The target is a DUF5071 domain-containing protein from Burkholderiales, and the sequence here may cover just one domain. Its binding site lies across several helices and adjoining loops.

Target sequence: MPAAADSSRNPANAVPTDKHDLLGAEIIVASGYPAVHAQLPALLVWMQDINWPVARVLAPFLAGIGAPLADHVRTILASDDPIWTYNVLAYLVSASAPLAMAVEPQLTRLAAQPSQAERDEGVDELARQILATLSAHR

Starting design, a 76-residue minibinder: NELAERVIRFVERFLEQLDEDDPERIDVLAEMIAALRRLIESGDISESTRERARRAYKEARRKQAKLWFYQQRRRQ

A model of the two together, with the target as the first chain:
């Protein structure tokens, strides 16, 4: 087997292991979707802080995937992590009308029945904005 | 509380002057967001000051997303 870092890194084991693993992030991006489909849950964890160097590389790639993210995004929107929820809405859902349509019921819940933590992070306001954008596209 | 309000006013002024197409400011904005979160979590500020900080925090995060998308369009 080649050297450990780049030669052994394929999509299955290229998922970044820390916030500075830019080589892993670039291998993921270069592999593309759907090659990395099985890794999507682990990749979305990096959206928990958009300021992480790895997140800045992965976020444009994830935003381009769109509706195939929907099952994983629904899980995140139901989580007790409003910062993660906000980042997924702001950087992924807002960038893809097909994804936004696929998670519209979850957006409706966030807009109508936010927890206090979701309200404090602005998740409810962002969900309302995305829903308004969907209505305008009809 | 006075120091907190000075920080908040500084951030508010920065946000008012920030152009949507100035991606060089994105790291500075990230630091301001972190500072506002620390203020919001502080036990030593009044409720009105906390609400003001939270408003600035939400606006800063909106600006951050806009700058990020602008930077992505320029990369294309």
């Amino acid at each position: 087997m080649p050297a450990a870092a780049d030669s052994s890194r394929n999509p299955a084991n290229a998922v970044p292991t820390d916030k500075h693993d830019l080589l892993g992030a670039e291998i993921i991006v270069a592999s593309g979707y759907p090659a990395v489909h099985a890794q999507l849950p682990a990749l979305l964890v990096w959206m928990q802080d958009i300021n992480w160097p790895v997140a800045r590389v992965l976020a444009p790639f994830l935003a381009g995937i769109g509706a195939p993210l929907a099952d994983h995004v629904r899980t995140i929107l139901a989580s007790d992590d409003p910062i993660w929820t906000y980042n997924v809405l702001a950087y992924l859902v807002s960038a893809s009308a097909p994804l936004a349509m696929a998670v519209e019921p979850q957006l409706t819940r966030l807009a109508a029945q936010p927890s206090q933590a979701e309200r404090d992070e602005g998740v409810d306001e962002l969900a309302r904005q995305i829903l308004a954008t969907l209505s305008a596209h009809r | 509380n006075e120091l907190a309000e000075r920080v908040i006013r500084f951030v508010e002024r920065f946000l008012e002057q920030l152009d949507e197409d100035d991606p060089e400011r994105i790291d500075v904005l990230a630091e301001m967001i972190a500072a506002l979160r620390r203020l919001i979590e502080s036990g030593d500020i009044s409720e009105s000051t906390r609400e003001r900080a939270r408003r600035a925090y939400k606006e800063a995060r909106r600006k951050q997303a806009k700058l990020w998308f602008y930077q992505q369009r320029r990369r294309q």

The site includes an acidic patch (Asp120, Glu121, Glu125), a largely nonpolar patch (Ala59, Pro60, Tyr91, Ala95), and Ile50, Asn51 and Arg56. The binder meets it mainly with helix 3, supported by helix 2. Every structure and binding outcome here is computed rather than measured. Each step makes substitutions in the baseline, meaning the best binder so far.

What is the expected outcome of I26W, L67I and W68F together? The binder's Ile26 (helix 2) and Leu67 (helix 3) have no lasting target contact, while its Trp68 (helix 3) rests against target Ala59, Pro60 and Tyr91.

Predicted binding improves, and this becomes the baseline. Trp26 reaches target Ile50 and Arg56, Phe68 keeps the old ring's partners, and Ile67 stays unengaged. Binder Ala30 and Phe69 also gain contact with target Asn51 and Ala90, respectively. Broader packing may explain the gain, though this step isolates no substitution.

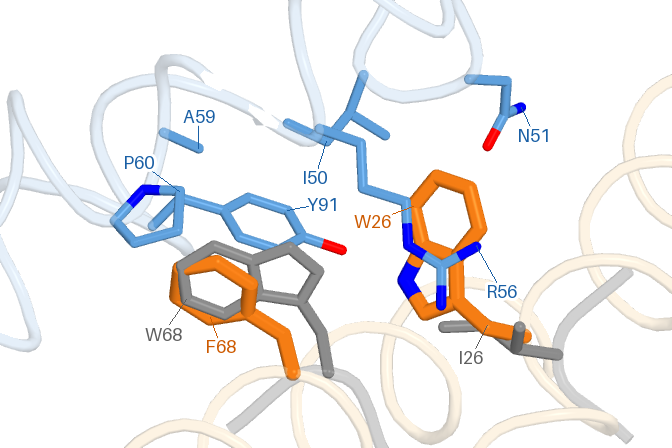
W68F and I26W near target Ile50, Arg56, Pro60 and Tyr91, with old side chains gray, new ones orange and target residues blue. Here and below, any dashes link polar atoms that lie close in one sampled model; only those that persist from model to model count as bonds in the text.

How does the R37K variant bind compared with the baseline? Binder Arg37, on helix 2, only grazes target Ile83.

It is predicted to bind about as well, so the baseline stands. Lys37 forms a salt bridge with target Glu121 without evident benefit, suggesting that either positive side chain serves.

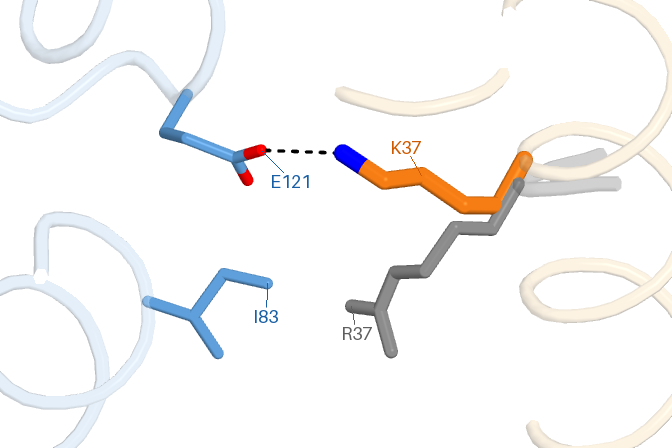
R37K with target Ile83 and Glu121.

Imagine R54A, K58R and Q71H together on helix 3. Binder Arg54 forms a salt bridge with target Asp120, Lys58 engages the target's Arg119 backbone, Gly122 and Glu125, and Gln71 brushes target Arg56. How would affinity compare?

Predicted affinity is lower, and the set is dropped. Ala54 and His71 have no steady partners, while Arg58 lies against target Glu121 and Gly122 without lysine's polar bonds. Lost charge pairing is a plausible cause, but the substitutions' effects cannot be separated.

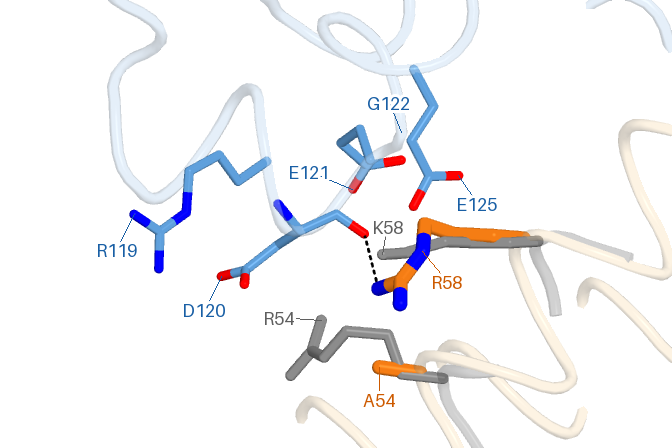
K58R and R54A with target Arg119 through Gly122 and Glu125.

Does R54E strengthen the binder's hold? Its Arg54 lies against target Asp120 and pairs with that charge.

No, modelled binding gets weaker, and Arg54 stays. Glu54 puts a negative charge near target Asp120, probably turning attraction into repulsion.

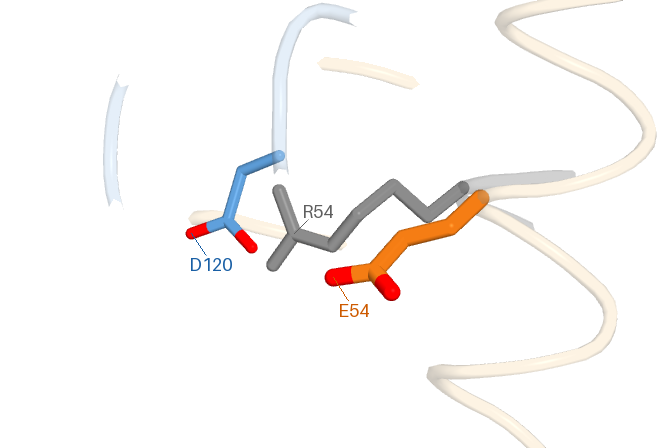
R54E beside target Asp120.

Suppose Y57K, F69Y and Q72S are swapped into helix 3. Binder Tyr57 leans on and hydrogen-bonds to target Glu121, Phe69 covers target Ala90, Tyr91 and Ala95, and Gln72 meets target Pro60. Would that be an upgrade?

No, it is a large predicted downgrade and is discarded. No reliable bound arrangement emerges, so the new contacts are unknown. Disturbing the acidic and nonpolar contacts together may be too much.

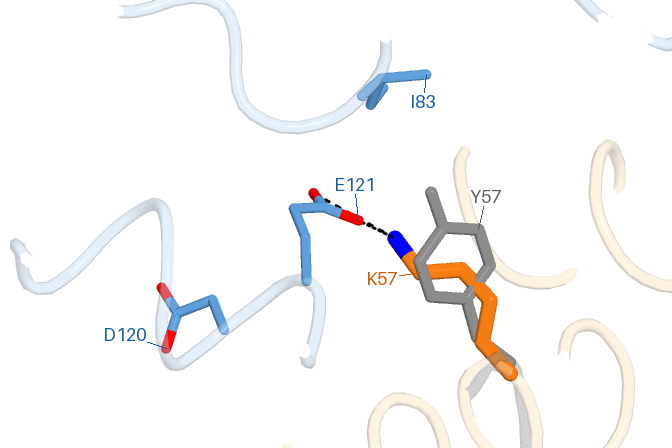
Y57K with target Ile83, Asp120 and Glu121.

What verdict would you give A30D? Binder Ala30, on helix 2, sits against target Asn51.

Unfavorable: computed binding goes down, and Ala30 remains. Asp30 keeps the contact and adds a hydrogen bond to target Asn51, but binder Gln64 loses its own bond to that residue. Trading one bond for another may not repay the cost of stripping water from a charge.

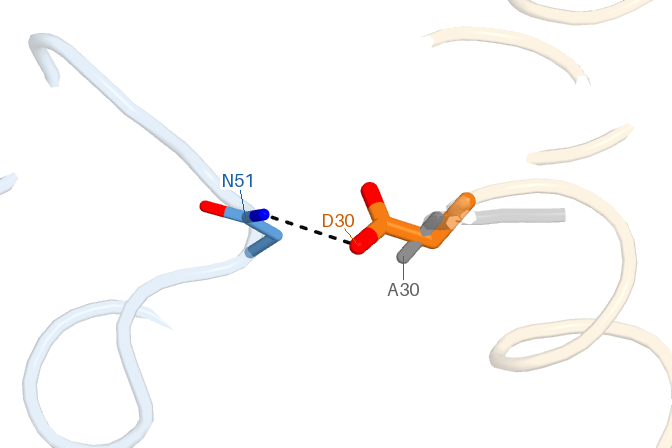
A30D beside target Asn51.

What outcome would you expect from Y57I, which replaces the binder tyrosine that touches and hydrogen-bonds to target Glu121?

Binding is predicted to be impaired, so Tyr57 stays. Ile57 makes no lasting contact, although binder Arg37 gains a salt bridge to target Glu121. Shorter and without a hydroxyl, isoleucine probably cannot do tyrosine's job.

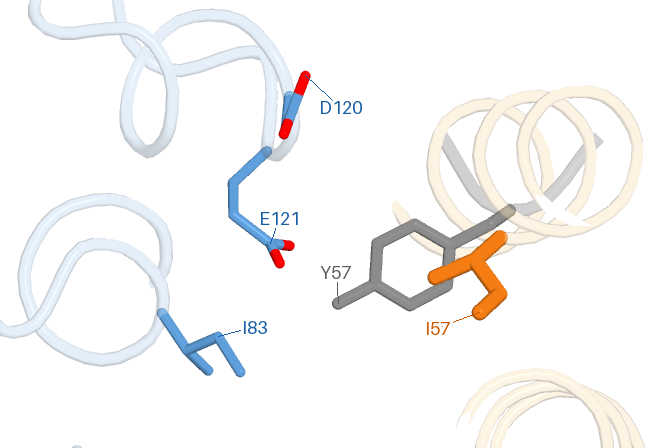
Y57I with target Ile83, Asp120 and Glu121.

How does the Q71E variant bind? Binder Gln71, late in helix 3, has only a glancing contact with target Arg56.

It binds more tightly in the prediction and becomes the baseline. Glu71 has no steady partner in this model, so direct contacts do not explain the gain. Longer-range attraction to target Arg56 is one possibility.

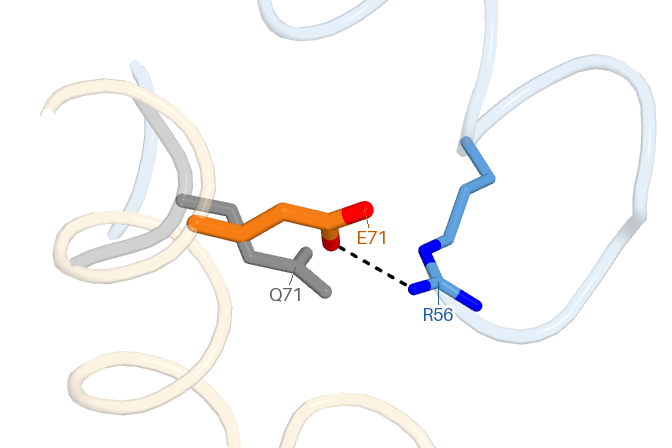
Q71E with target Arg56.

Picture a binder carrying Y57W, K58Q and A65G. Its Tyr57 currently bonds to target Glu121, and its Lys58 engages target Arg119, Asp120, Gly122 and Glu125. Its Ala65, also on helix 3, meets target Tyr91 through packing and a backbone hydrogen bond. How would affinity compare?

Expected affinity is far lower, and the baseline holds. The variant cannot be placed on the target with confidence. A lost charge, a bulkier ring and a helix-loosening glycine could each contribute.

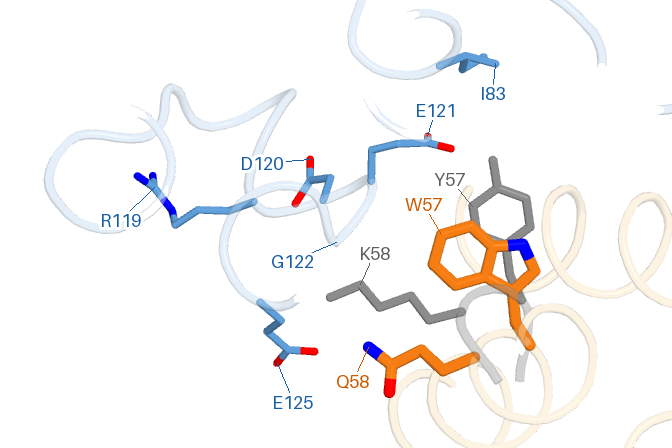
K58Q and Y57W with target Ile83, Arg119 through Gly122, and Glu125.

Does R61V strengthen binding? Binder Arg61, in the middle of helix 3, lies against target Tyr86 and holds target Glu121 by a salt bridge and a hydrogen bond to its backbone.

No, predicted binding gets much weaker, and Arg61 is kept. The model finds no convincing complex. Short, nonpolar valine can form neither polar interaction, which suggests that the arginine is an anchor.

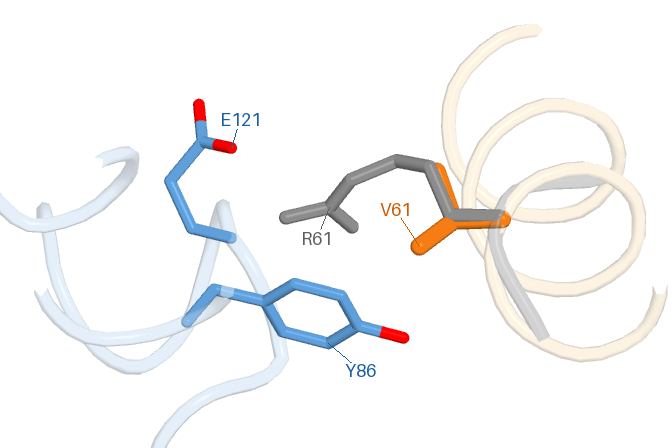
R61V laid onto the earlier design's pose, with target Tyr86 and Glu121.

Would swapping in R37L be an upgrade? In this baseline, binder Arg37 rests on target Ile83.

No, it is a computed downgrade and is set aside. Leu37 finds no stable contact, and binder Lys58 loses its hold on the target's Arg119 backbone and Asp120. Since lysine is tolerated here, reach and positive charge seem to matter more than a nonpolar match.

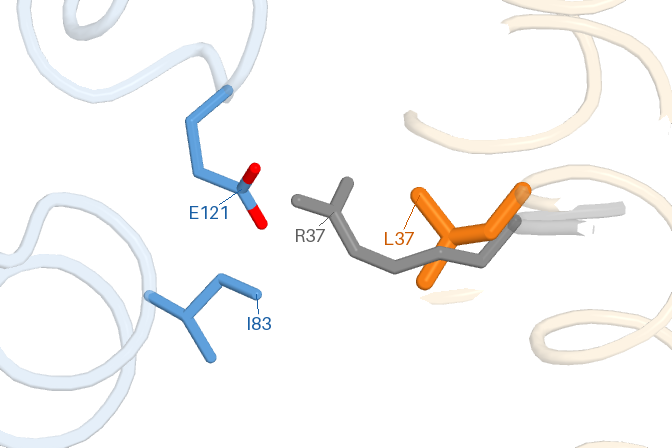
R37L with target Ile83 and Glu121.

What is your verdict on R61D, which replaces the binder arginine contacting target Tyr86 and Glu121?

Strongly unfavorable: predicted binding falls steeply, and the baseline is unchanged. There is no trustworthy complex to inspect, but aspartate is short and would be expected to repel target Glu121. Valine's similar result suggests that losing the arginine is damaging enough by itself.

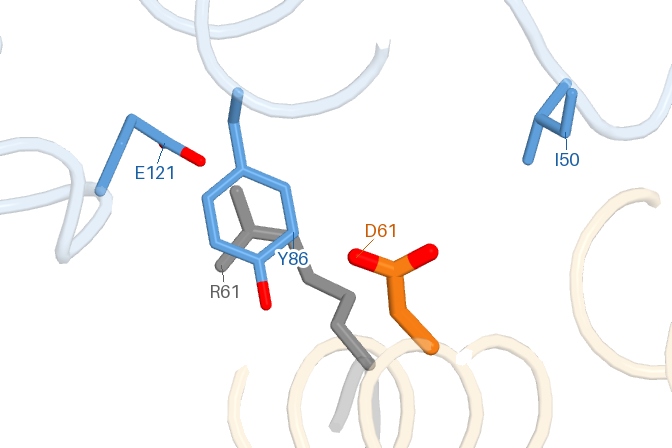
R61D with target Ile50, Tyr86 and Glu121.

What should be expected of Q72K, given that binder Gln72 sits against target Pro60?

Modelled binding is comparable, so Gln72 stays. Lys72 touches the same proline, probably because both side chains offer a flexible carbon stem, with the tip mattering little.

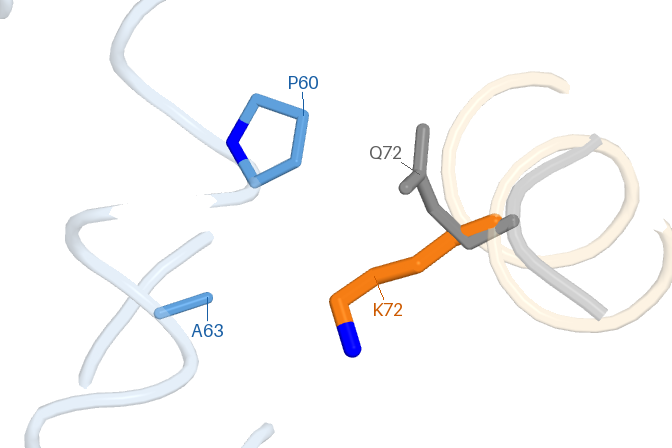
Q72K with target Pro60 and Ala63.

How does the W26Q variant bind? Binder Trp26 now spans target Ile50, Arg56 and Tyr91.

It is predicted to bind more weakly, and Trp26 is retained. Gln26 merely skims target Arg56, and binder Ala65 loses its backbone hydrogen bond to target Tyr91. The broad indole ring apparently covers surface that a slim polar side chain cannot.

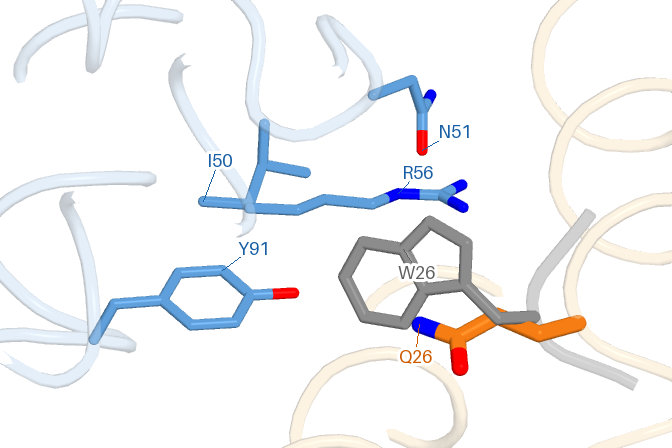
W26Q with target Ile50, Asn51, Arg56 and Tyr91.

Imagine a version differing only by F68W, which restores the starting residue. Binder Phe68 contacts target Ala59, Pro60 and Tyr91. How would affinity compare?

Computed affinity is lower, so Phe68 remains. Trp68 has the same partners, while binder Ala65 loses its bond to target Tyr91 and binder Lys58 gains contact with target Glu121. The contacts give no clear explanation, though the smaller ring may fit better.

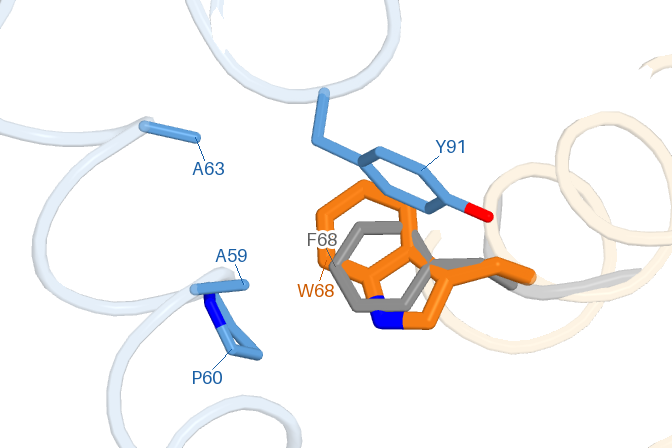
F68W with target Ala59, Pro60, Ala63 and Tyr91.

Does Y57W alone strengthen the hold? Binder Tyr57 offers target Glu121 both a ring surface and a hydrogen bond.

No, predicted binding weakens, and tyrosine stays. Trp57 keeps the packing but lacks the bond. Binder Arg54 and Lys58 also pack less against target Asp120, and Lys58 releases the target's Arg119 backbone. Together with Y57I, this suggests that tyrosine's shape and hydroxyl both suit the spot.

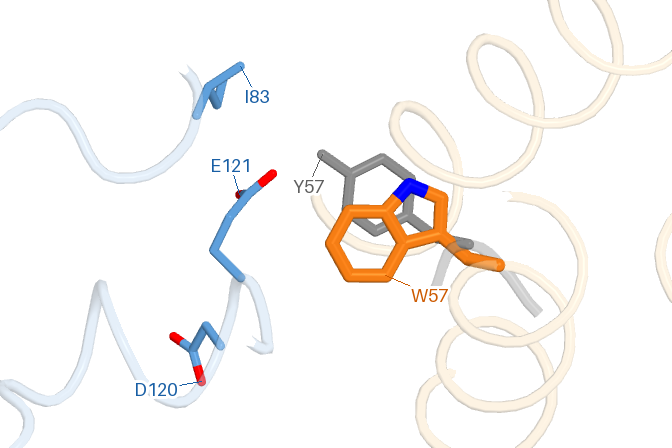
Y57W with target Ile83, Asp120 and Glu121.

Suppose R54E goes into the present baseline, where binder Arg54 pairs with target Asp120. Is it an upgrade?

No, it is again a predicted downgrade and is not kept. This time Glu54 has no steady contact, and binder Lys58 loses touch with target Asp120. The acidic patch seems to disfavor a negative charge here in either background.

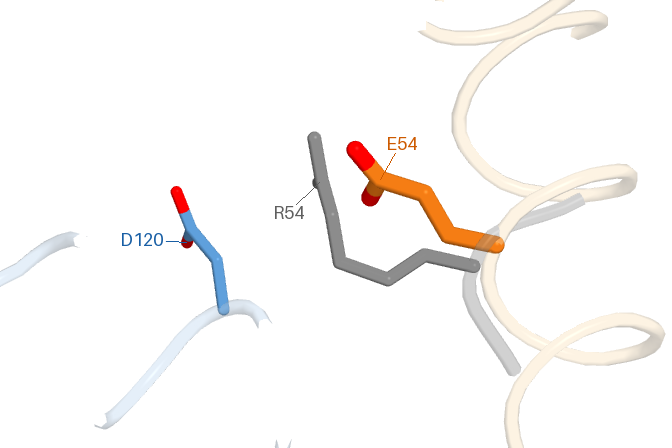
R54E with target Asp120.

What verdict would you give A65V? Binder Ala65 nestles against target Tyr91 and shares a backbone hydrogen bond with it.

Favorable: expected binding goes up, and Val65 joins the baseline. It still lies against target Tyr91, although the hydrogen bond is gone and binder Phe69 no longer meets target Ala90. Those losses do not explain a gain, but valine's extra methyl groups may fill the space better.

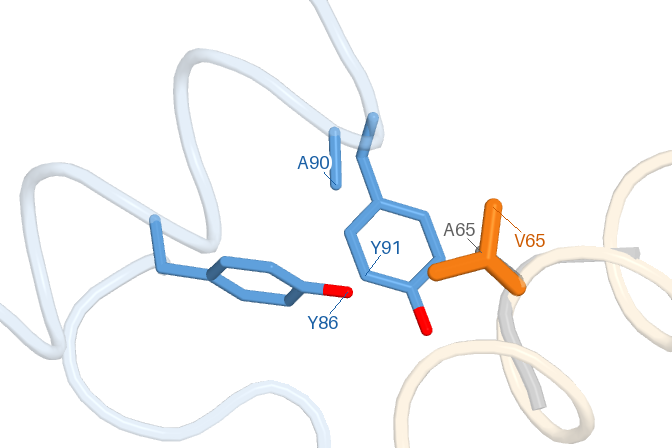
A65V with target Tyr86, Ala90 and Tyr91.

What is the expected outcome of E41R? Binder Glu41, on helix 2, has no regular target partner.

Predicted binding improves, and the substitution is carried forward. Arg41 only brushes target Ile83, which hardly accounts for the result. Reversing the charge may make this face more attractive to the target's acidic patch.

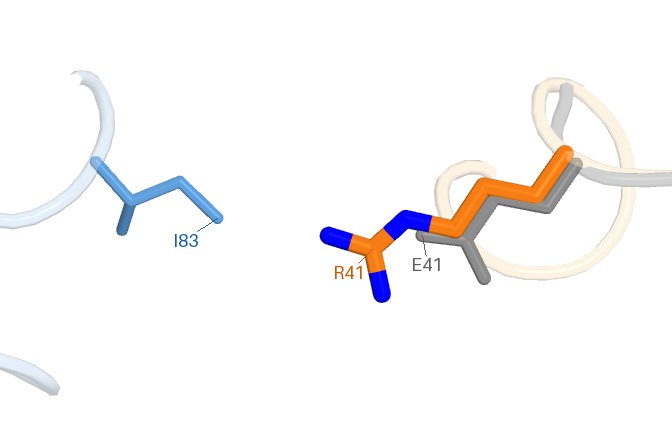
E41R beside target Ile83.

The best design combines I26W, E41R, A65V, L67I, W68F and Q71E, and is predicted to bind far better than the start. Its interface is modelled with confidence, and now shows binder Glu71 in a salt bridge with target Arg56 and binder Trp26 hydrogen-bonded to target Asn51.

Final sequence: NELAERVIRFVERFLEQLDEDDPERWDVLAEMIAALRRLIRSGDISESTRERARRAYKEARRKQVKIFFYEQRRRQ

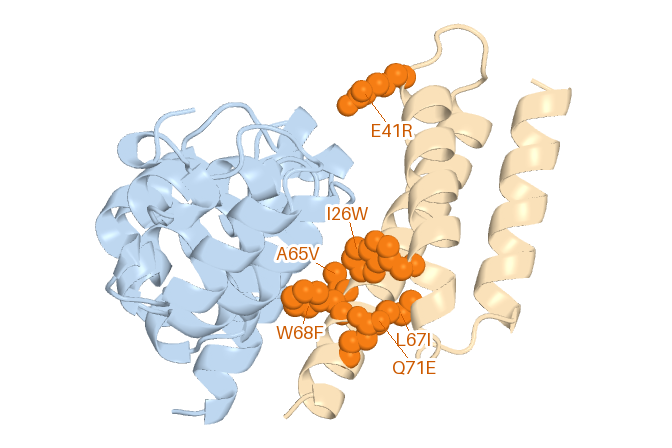
The final complex, with the target pale blue, the binder pale orange and side chains that differ from the start as orange spheres.

Opposite this target's acidic patch, the predictions favor long, positive binder side chains: Arg61 most clearly, along with Arg54, arginine or lysine at 37, and Arg41 at the edge. Lys58 fits that pattern but is never substituted alone. Position 57 does best with tyrosine, whose hydroxyl can bond to target Glu121.

Around target Tyr91, they favor well-sized nonpolar binder residues: a broad Trp26, a compact Val65, and phenylalanine over tryptophan at 68, with Phe69 alongside. Ala30 and Gln64 meet target Asn51, glutamate at 71 complements target Arg56, and position 72 accepts glutamine or lysine. The predictions argue against acids at binder positions 30, 54 and 61, aliphatic replacements at 37, 57 and 61, and giving up the aromatic ring at 26.